A minibinder for a Pseudomonas DUF1652 protein

The starting design is a helical minibinder of 65 residues, modelled against a DUF1652 domain-containing protein from the Pseudomonas syringae group. Every structure and binding effect described here is computed, not measured.

Starting design: MKKEIEDYEEELKKLNKEIDKSSKLSKWLKKKLRTFLKQIINKLSKKEPSENIKEIIKIIKKFIN

Target: MYSKSDIQRVLETAFLPSRCECVVAENESFSVKLLNPDSGDIQLYVTGMPLAELSTSRSIARLVLSLKEQRDLMGQMSLSMRRMA

Predicted complex (target, then binder):
């Protein structure tokens, strides 16, 4: 079984150099916020992930992949919007 | 061409609906993408065309599909 701190360590390592802030709410939902370490800007913010679904290394790997894909999309969109300016 | 701008506006409105329905996108990211699309539509209404609109649509469609 993975604790909040175990999951947090995995995410922190997987997303370096981004800063990872993780919270477990009372309804056992998991939230993660990825921050640019220099500017503090939010790169990605995901809430409402059921902690019970993060019970295996496979499910955690799927989460990491999904978060990387969403962060990459946000980064691509931000760059494209700046080029439009 | 005015028709080209109208085609992009319709495609962007359809993309908004696809974003809302997606299970791959977090609530926060849906909000961010909707904000970006509003900005794009506003630029189109001011007739400020950009080659980037096709790229933006492609990026979002690739992720959702």
């Amino acid at each position: 079984m993975y604790s909040k701190s175990d999951i947090q360590r995995v995410l922190e390592t997987a997303f370096l150099p981004s800063r990872c802030e993780c919270v477990v709410a009372e309804n056992e939902s998991f939230s993660v916020k990825l921050l640019n370490p220099d500017s503090g800007d939010i790169q990605l913010y995901v809430t409402g992930m059921p902690l019970a679904e993060l019970s295996t290394s496979r499910s955690i790997a799927r989460l990491v992949l999904s978060l990387k894909e969403q962060r990459d999309l946000m980064g691509q969109m931000s760059l494209s919007m700046r080029r439009m300016a | 061409m005015k028709k080209e701008i109208e085609d992009y506006e319709e495609e962007l409105k359809k993309l908004n609906k696809e974003i809302d329905k997606s299970s791959k996108l977090s609530k926060w990211l849906k909000k961010k993408l909707r904000t970006f699309l509003k900005q794009i539509i506003n630029k189109l209404s001011k007739k400020e065309p950009s080659e980037n609109i096709k790229e933006i649509i492609k990026i979002i469609k690739k992720f959702i599909n």

The binder's second and third helices lie along a methionine-rich target helix. From the second, Leu29, Leu33, Phe36 and Ile40 between them cover the target's Met74, Met77, Met81 and Met84. From the third, Ile56 and Ile60 meet target Met77, and Phe63 reaches target Leu73. At one end, the binder's Trp28 rests against a target strand, and its Ser26 hydrogen bonds to target Gln70. Each mutant is made from the working design, the best so far, and compared with it.

What does N52E do in the binder's third helix? Computed binding goes up. Asn52 touches target Met84, and Glu52 does the same, so the contacts do not explain the gain. A negative charge may suit the neighbourhood of target Arg83, although no new salt bridge appears. Glu52 enters the working design.

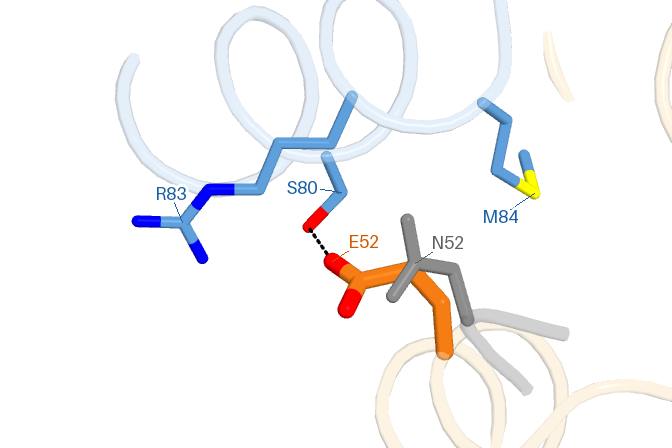
N52E beside target Ser80, Arg83 and Met84, with the old side chain gray, the new one orange and the target's residues blue. Here and below, any dashes link polar atoms that lie close in one sampled model; the text counts only contacts that most of the models share.

How does E52W fare at the same position? The modelled interaction gets weaker. Tryptophan leaves target Met84 for Leu79, Ser80 and Arg83, while distant binder Ser26 trades its hydrogen bonds with target Gln70 for one to the backbone of Tyr45. The bulky ring may nudge the whole binder, and it also removes the charge. Glu52 stays.

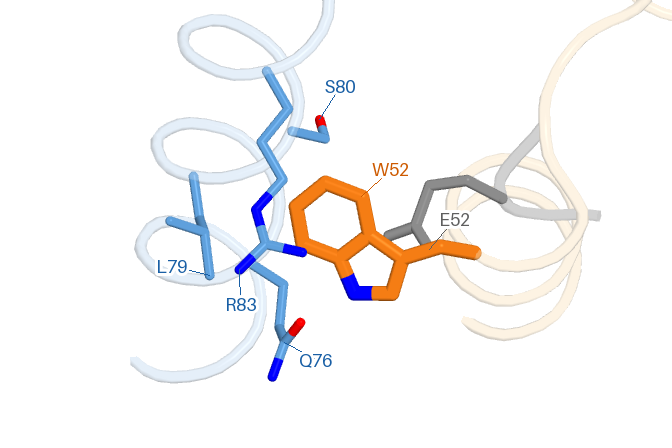
E52W with target Leu79, Ser80 and Arg83, the old binder laid onto the new pose.

What follows from W28I, near the start of the second helix? Computed binding drops sharply, and the binder can no longer be placed reliably. Trp28 spans target Ile42, Gln43, Leu44 and Tyr45 and also reaches Met74 on the helix. Isoleucine is hydrophobic too, but probably too small to bridge these surfaces, so Trp28 remains.

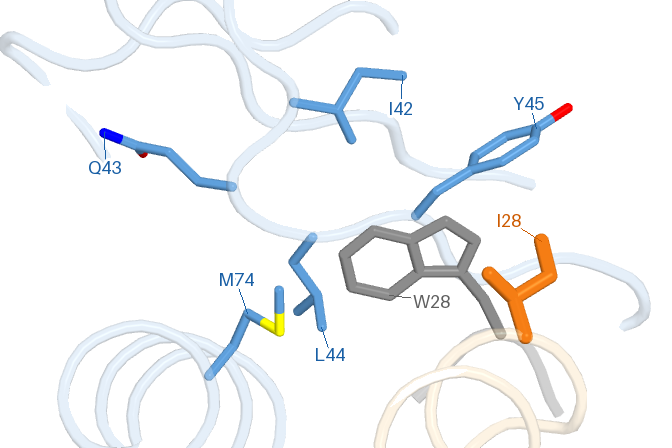
W28I laid onto the earlier pose, with target Ile42 through Tyr45 and Met74.

And F36T + K43Y, both in the second helix? The modelled interaction becomes much weaker, leaving the arrangement of the complex uncertain. Phe36 had lain across target Met74, Met77 and Met81, whereas Lys43 only grazed Met84 and Ala85. One substitution removes an aromatic ring and the other adds one, and this mutant cannot separate their effects. Neither is adopted here.

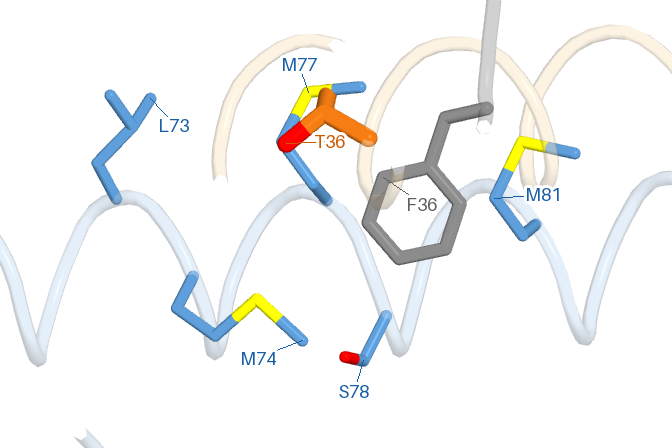
F36T laid onto the earlier pose, with target Met74, Met77 and Met81.

What happens with L33M? Computed binding falls steeply. Leu33 sits against target Met77, but the binder's Met33 finds no lasting contact, and Ser26 loses its hydrogen bonds to target Gln70. New contacts elsewhere, such as Ile59 with target Met77, do not compensate. Leucine's particular shape seems to matter beyond its hydrophobicity, and it is retained.

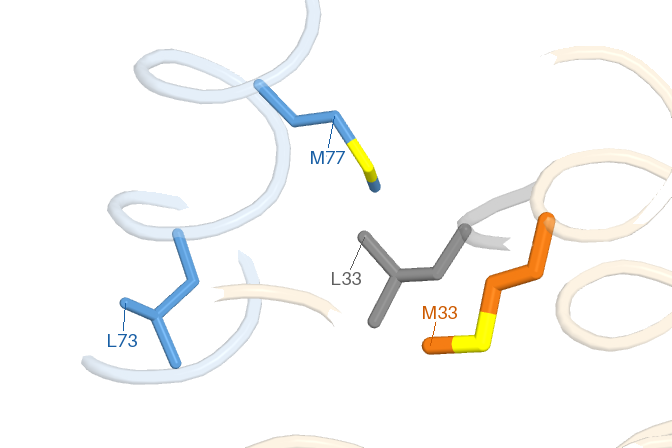
L33M near target Leu73 and Met77.

What comes of L29V + K43Y? The modelled interaction gets stronger. Val29 keeps leucine's contacts with target Gln70 and Met74 using a smaller side chain, while Tyr43 settles against target Met84, which lysine had only brushed. An aromatic face is a good partner for methionine's polarizable sulfur, but the gain cannot be assigned to either substitution alone. Both join the working design.

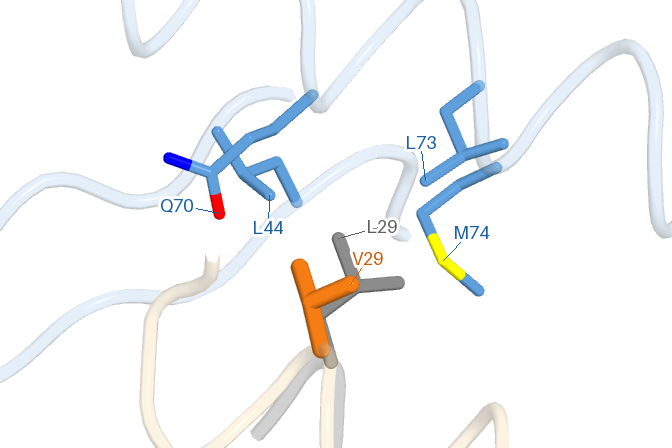
L29V among target Leu44, Gln70, Leu73 and Met74.

How does the third helix take I59L? Computed binding is essentially unchanged. Ile59 touches target Gln76, and leucine extends that contact to Leu73 and Met77. The position appears to accept either hydrophobic shape, and touching more of the target brings no evident benefit. The working design keeps Ile59.

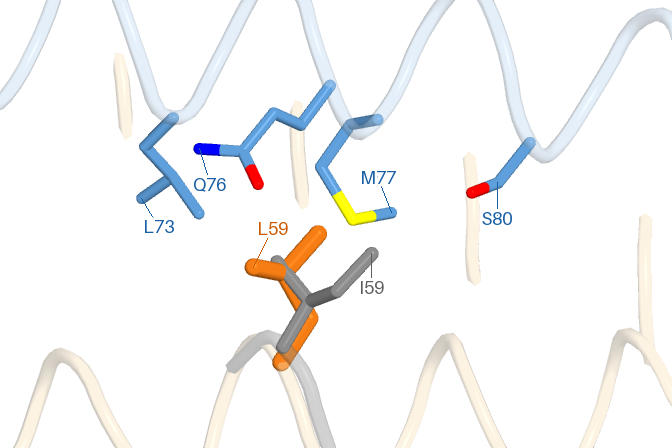
I59L beside target Leu73, Gln76 and Met77.

What is the effect of Q39K? The modelled interaction weakens greatly, with no dependable placement for the binder. Gln39 lies against target Met81. Lysine could offer a similar run of carbon atoms, but adds a positive charge to an already lysine-rich helix beside a nonpolar patch. That may be the cost, though the contacts cannot confirm it. Gln39 stays.

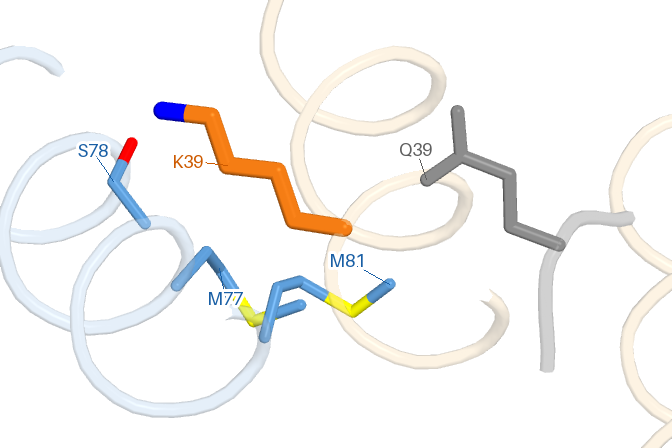
Q39K laid onto the earlier pose, with target Met77, Ser78 and Met81.

Where does I60T lead? Computed binding goes far down, and no well-defined complex emerges. Ile60 meets target Met77 in the middle of the interface. Threonine is also branched, but is shorter and carries a hydroxyl, which plausibly disturbs a hydrophobic spot or the packing between the binder's own helices. Isoleucine is kept.

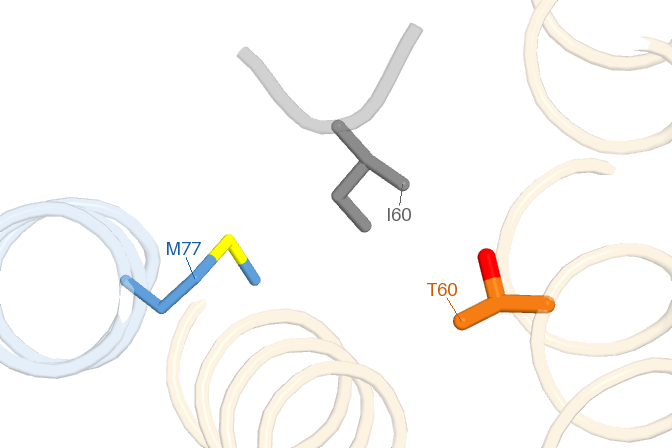
I60T laid onto the earlier pose, with target Met77.

What about V29R? The modelled interaction is far weaker, and the binder's position becomes unclear. Val29 fits against target Gln70 and Met74, as leucine did before it. Arginine is much longer and charged, so it probably cannot be accommodated where those compact, nonpolar side chains sat. Val29 remains.

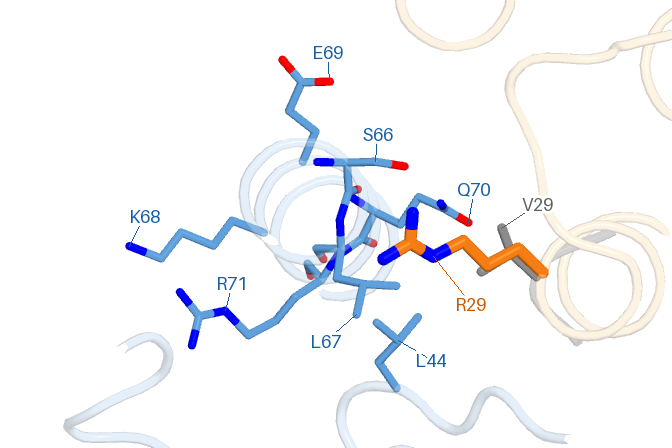
V29R laid onto the earlier pose, with target Leu44, Gln70 and Arg71.

How do F36N + Y43F act together? Computed binding goes down a long way. The binder shifts, Asn36 gives up phenylalanine's contacts with target Met74, Met77 and Met81, and Phe43 does not hold Met84. Binder Ser26 and Val29 also part from target Gln70. Asparagine's amide may be ill suited to the methionines, but losing tyrosine's hydroxyl could matter too. The pair is dropped.

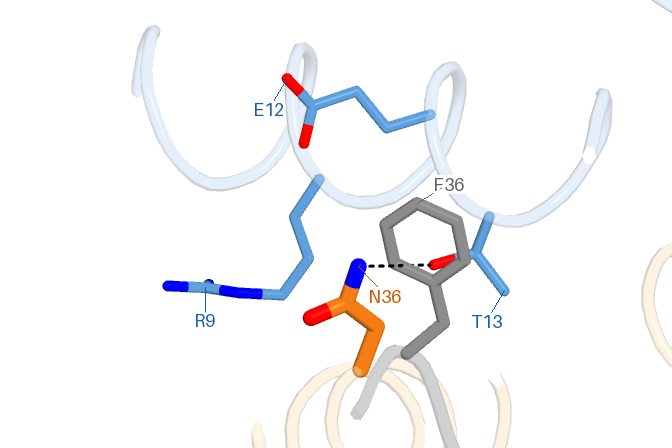
F36N with target Arg9, Glu12 and Thr13, the old binder laid onto the new pose.

What does F36T do by itself in the present working design? The modelled interaction strengthens. Thr36 keeps target Met77 and Met81 while releasing Met74. Elsewhere, binder Ile56 gains target Met81 and Ile59 gains Leu73, Val29 leaves Gln70, and Ser26 switches its hydrogen bonding from Gln70 to the backbone of Tyr45. Thr36 is carried forward.

This mutant differs from the earlier F36T + K43Y mutant only in having valine instead of leucine at position 29. Val29 therefore appears to enable this combination, perhaps because the two smaller side chains together let the helix seat differently.

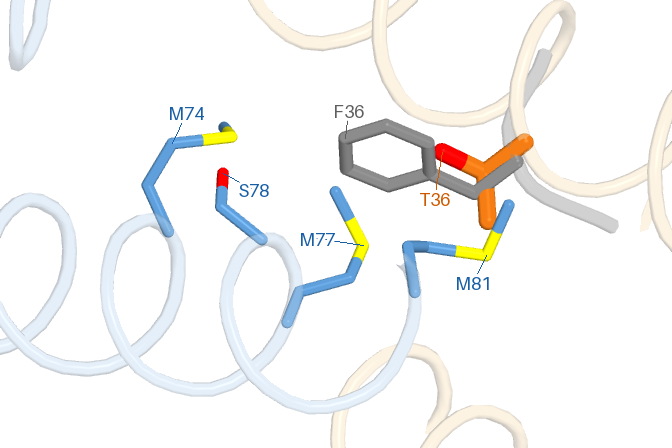
F36T facing target Met74, Met77 and Met81.

What results from Y43F + E52L? Computed binding declines sharply, and the complex has no trustworthy geometry. Tyr43 had touched target Met84, and Glu52 now lay against both Arg83 and Met84. The substitutions strip a hydroxyl and a charge from this end of the interface. Those polar groups may be useful, but their shares cannot be told apart. Both original residues stay.

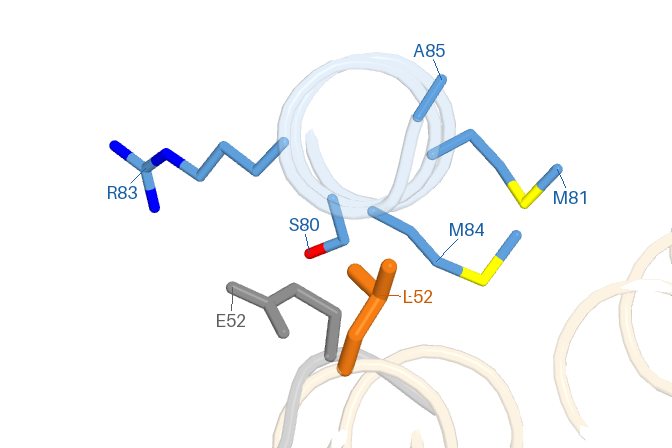
E52L laid onto the earlier pose, with target Ser80, Arg83 and Met84.

How about E52N + F63Y, at opposite ends of the third helix? The modelled interaction gets weaker. Asn52 retains glutamate's contacts with target Arg83 and Met84. Tyr63 keeps target Leu73 but exchanges Gln70 and Met74 for Glu69 and Asp72, and hydrogen bonds to Gln76. Binder Ser26 returns to target Gln70, and Gln39 loses Met81. The new hydrogen bonds evidently do not offset the other changes, and the pair is set aside.

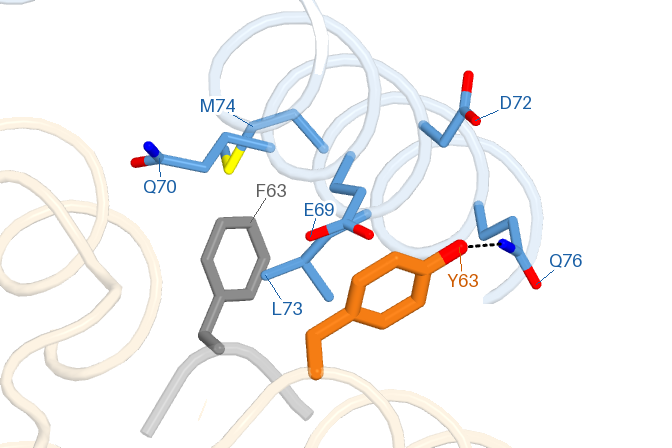
F63Y with target Glu69, Asp72, Leu73 and Gln76.

And F63Y alone? Computed binding goes down by a wide margin, with the binder's placement left in doubt. Phe63 nestles against target Gln70, Leu73 and Met74, where an added hydroxyl may lack room or a partner. That would fit the ring's relocation in the previous mutant, although the contacts do not explain why the loss is milder with Asn52. Phe63 is retained.

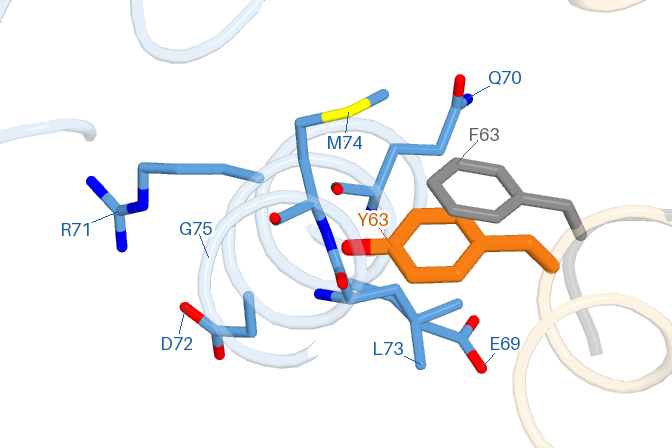
F63Y laid onto the earlier pose, with target Gln70, Leu73 and Met74.

What does S26G do in the loop before the second helix? The modelled interaction becomes much weaker, and no convincing docked arrangement is found. Ser26 hydrogen bonds to the backbone of target Tyr45 and touches Val46. Glycine removes the side chain and makes the loop more flexible, either of which could loosen this end of the binder. Serine stays.

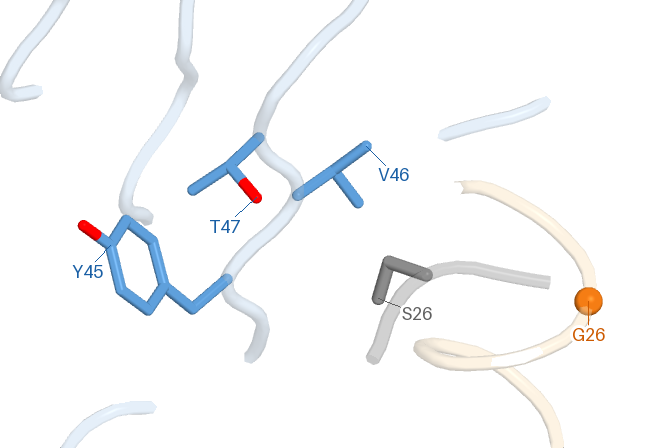
S26G laid onto the earlier pose, with target Tyr45, Val46 and Thr47.

How does F63M compare? Computed binding holds about level. Methionine keeps phenylalanine's contacts with target Leu73 and Met74 but not Gln70. Binder Glu55 gains a hydrogen bond to target Ser80 and Ile60 regains Met77, while Val29 loses Met74. The position seems to need a sizeable nonpolar group, not necessarily a ring. With no clear gain, Phe63 remains.

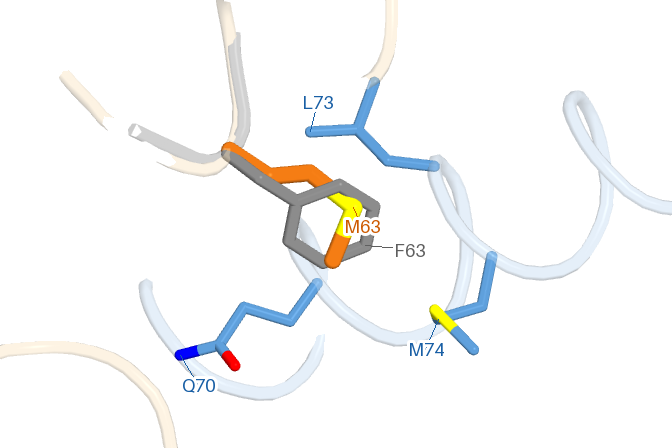
F63M beside target Gln70, Leu73 and Met74.

What happens with L33V? Computed binding plunges, and the binder has no reliable position. Valine may be too short to reach target Met77 as Leu33 does, and it is less favorable in a helix. Since the longer methionine also weakens the modelled interaction, this site appears to select closely for shape. Leucine is kept.

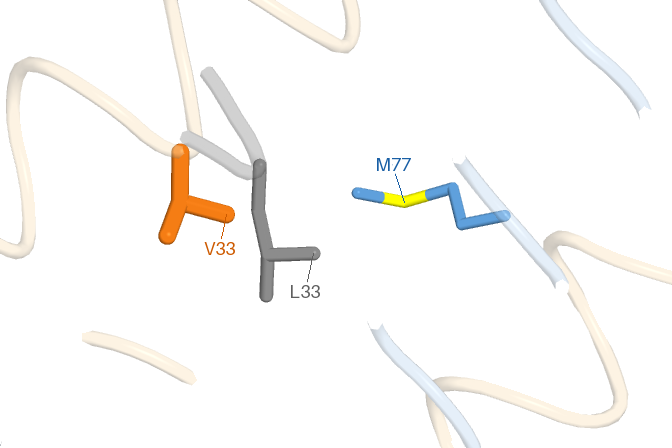
L33V laid onto the earlier pose, with target Met77.

What is the outcome of Q39P? The modelled interaction is far weaker. Proline fails to maintain glutamine's contact with target Met81, binder Tyr43 loses Met84 and Ile59 loses Met77, while Ser26 moves back to target Gln70. Proline lacks the backbone hydrogen that a helix needs, so it probably distorts this stretch. Gln39 stays.

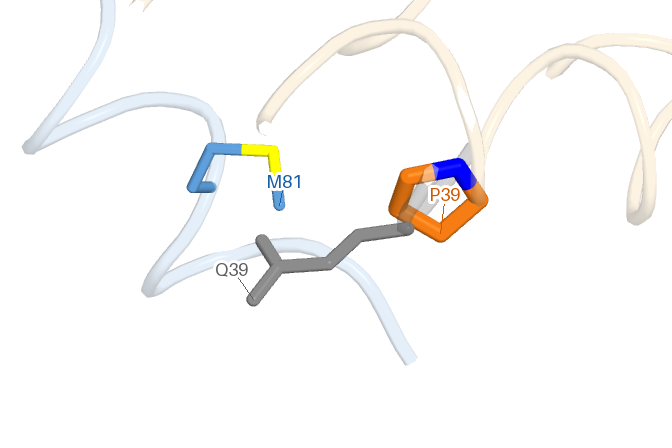
Q39P beside target Met81.

The best design overall carries L29V + F36T + K43Y + N52E. Its computed binding is far stronger than that of the starting design, and its interface is predicted with confidence.

Final design: MKKEIEDYEEELKKLNKEIDKSSKLSKWVKKKLRTTLKQIINYLSKKEPSEEIKEIIKIIKKFIN

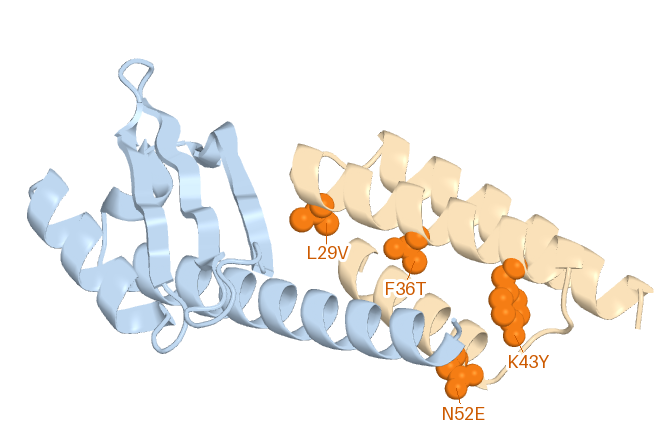
The whole final complex, with the target pale blue, the binder pale orange and the side chains that differ from the start as orange spheres.

For this target, the predictions favor a closely fitted, mostly nonpolar surface along its Leu73, Met74, Met77, Met81 and Met84, anchored at the neighbouring strand. The binder's anchor is the broad ring of Trp28, together with the hydrogen bond from Ser26. In the middle, they favor Leu33 and Ile60, an uncharged Gln39, and the smaller Thr36 when Val29 accompanies it. Near target Arg83 and Met84 they favor Glu52, alongside Tyr43, whose own contribution is not isolated. Binder position 59 accepts isoleucine or leucine, and position 63 phenylalanine or methionine.

The predictions argue against shrinking Trp28, removing the Ser26 side chain, reshaping Leu33, placing a positive charge at 29 or 39, adding a hydroxyl at 60 or 63, putting a bulky ring at 52, or interrupting the second helix with proline. They also favor judging each substitution in the context of its neighbours, since the same side chain can belong to a stronger or a much weaker modelled complex.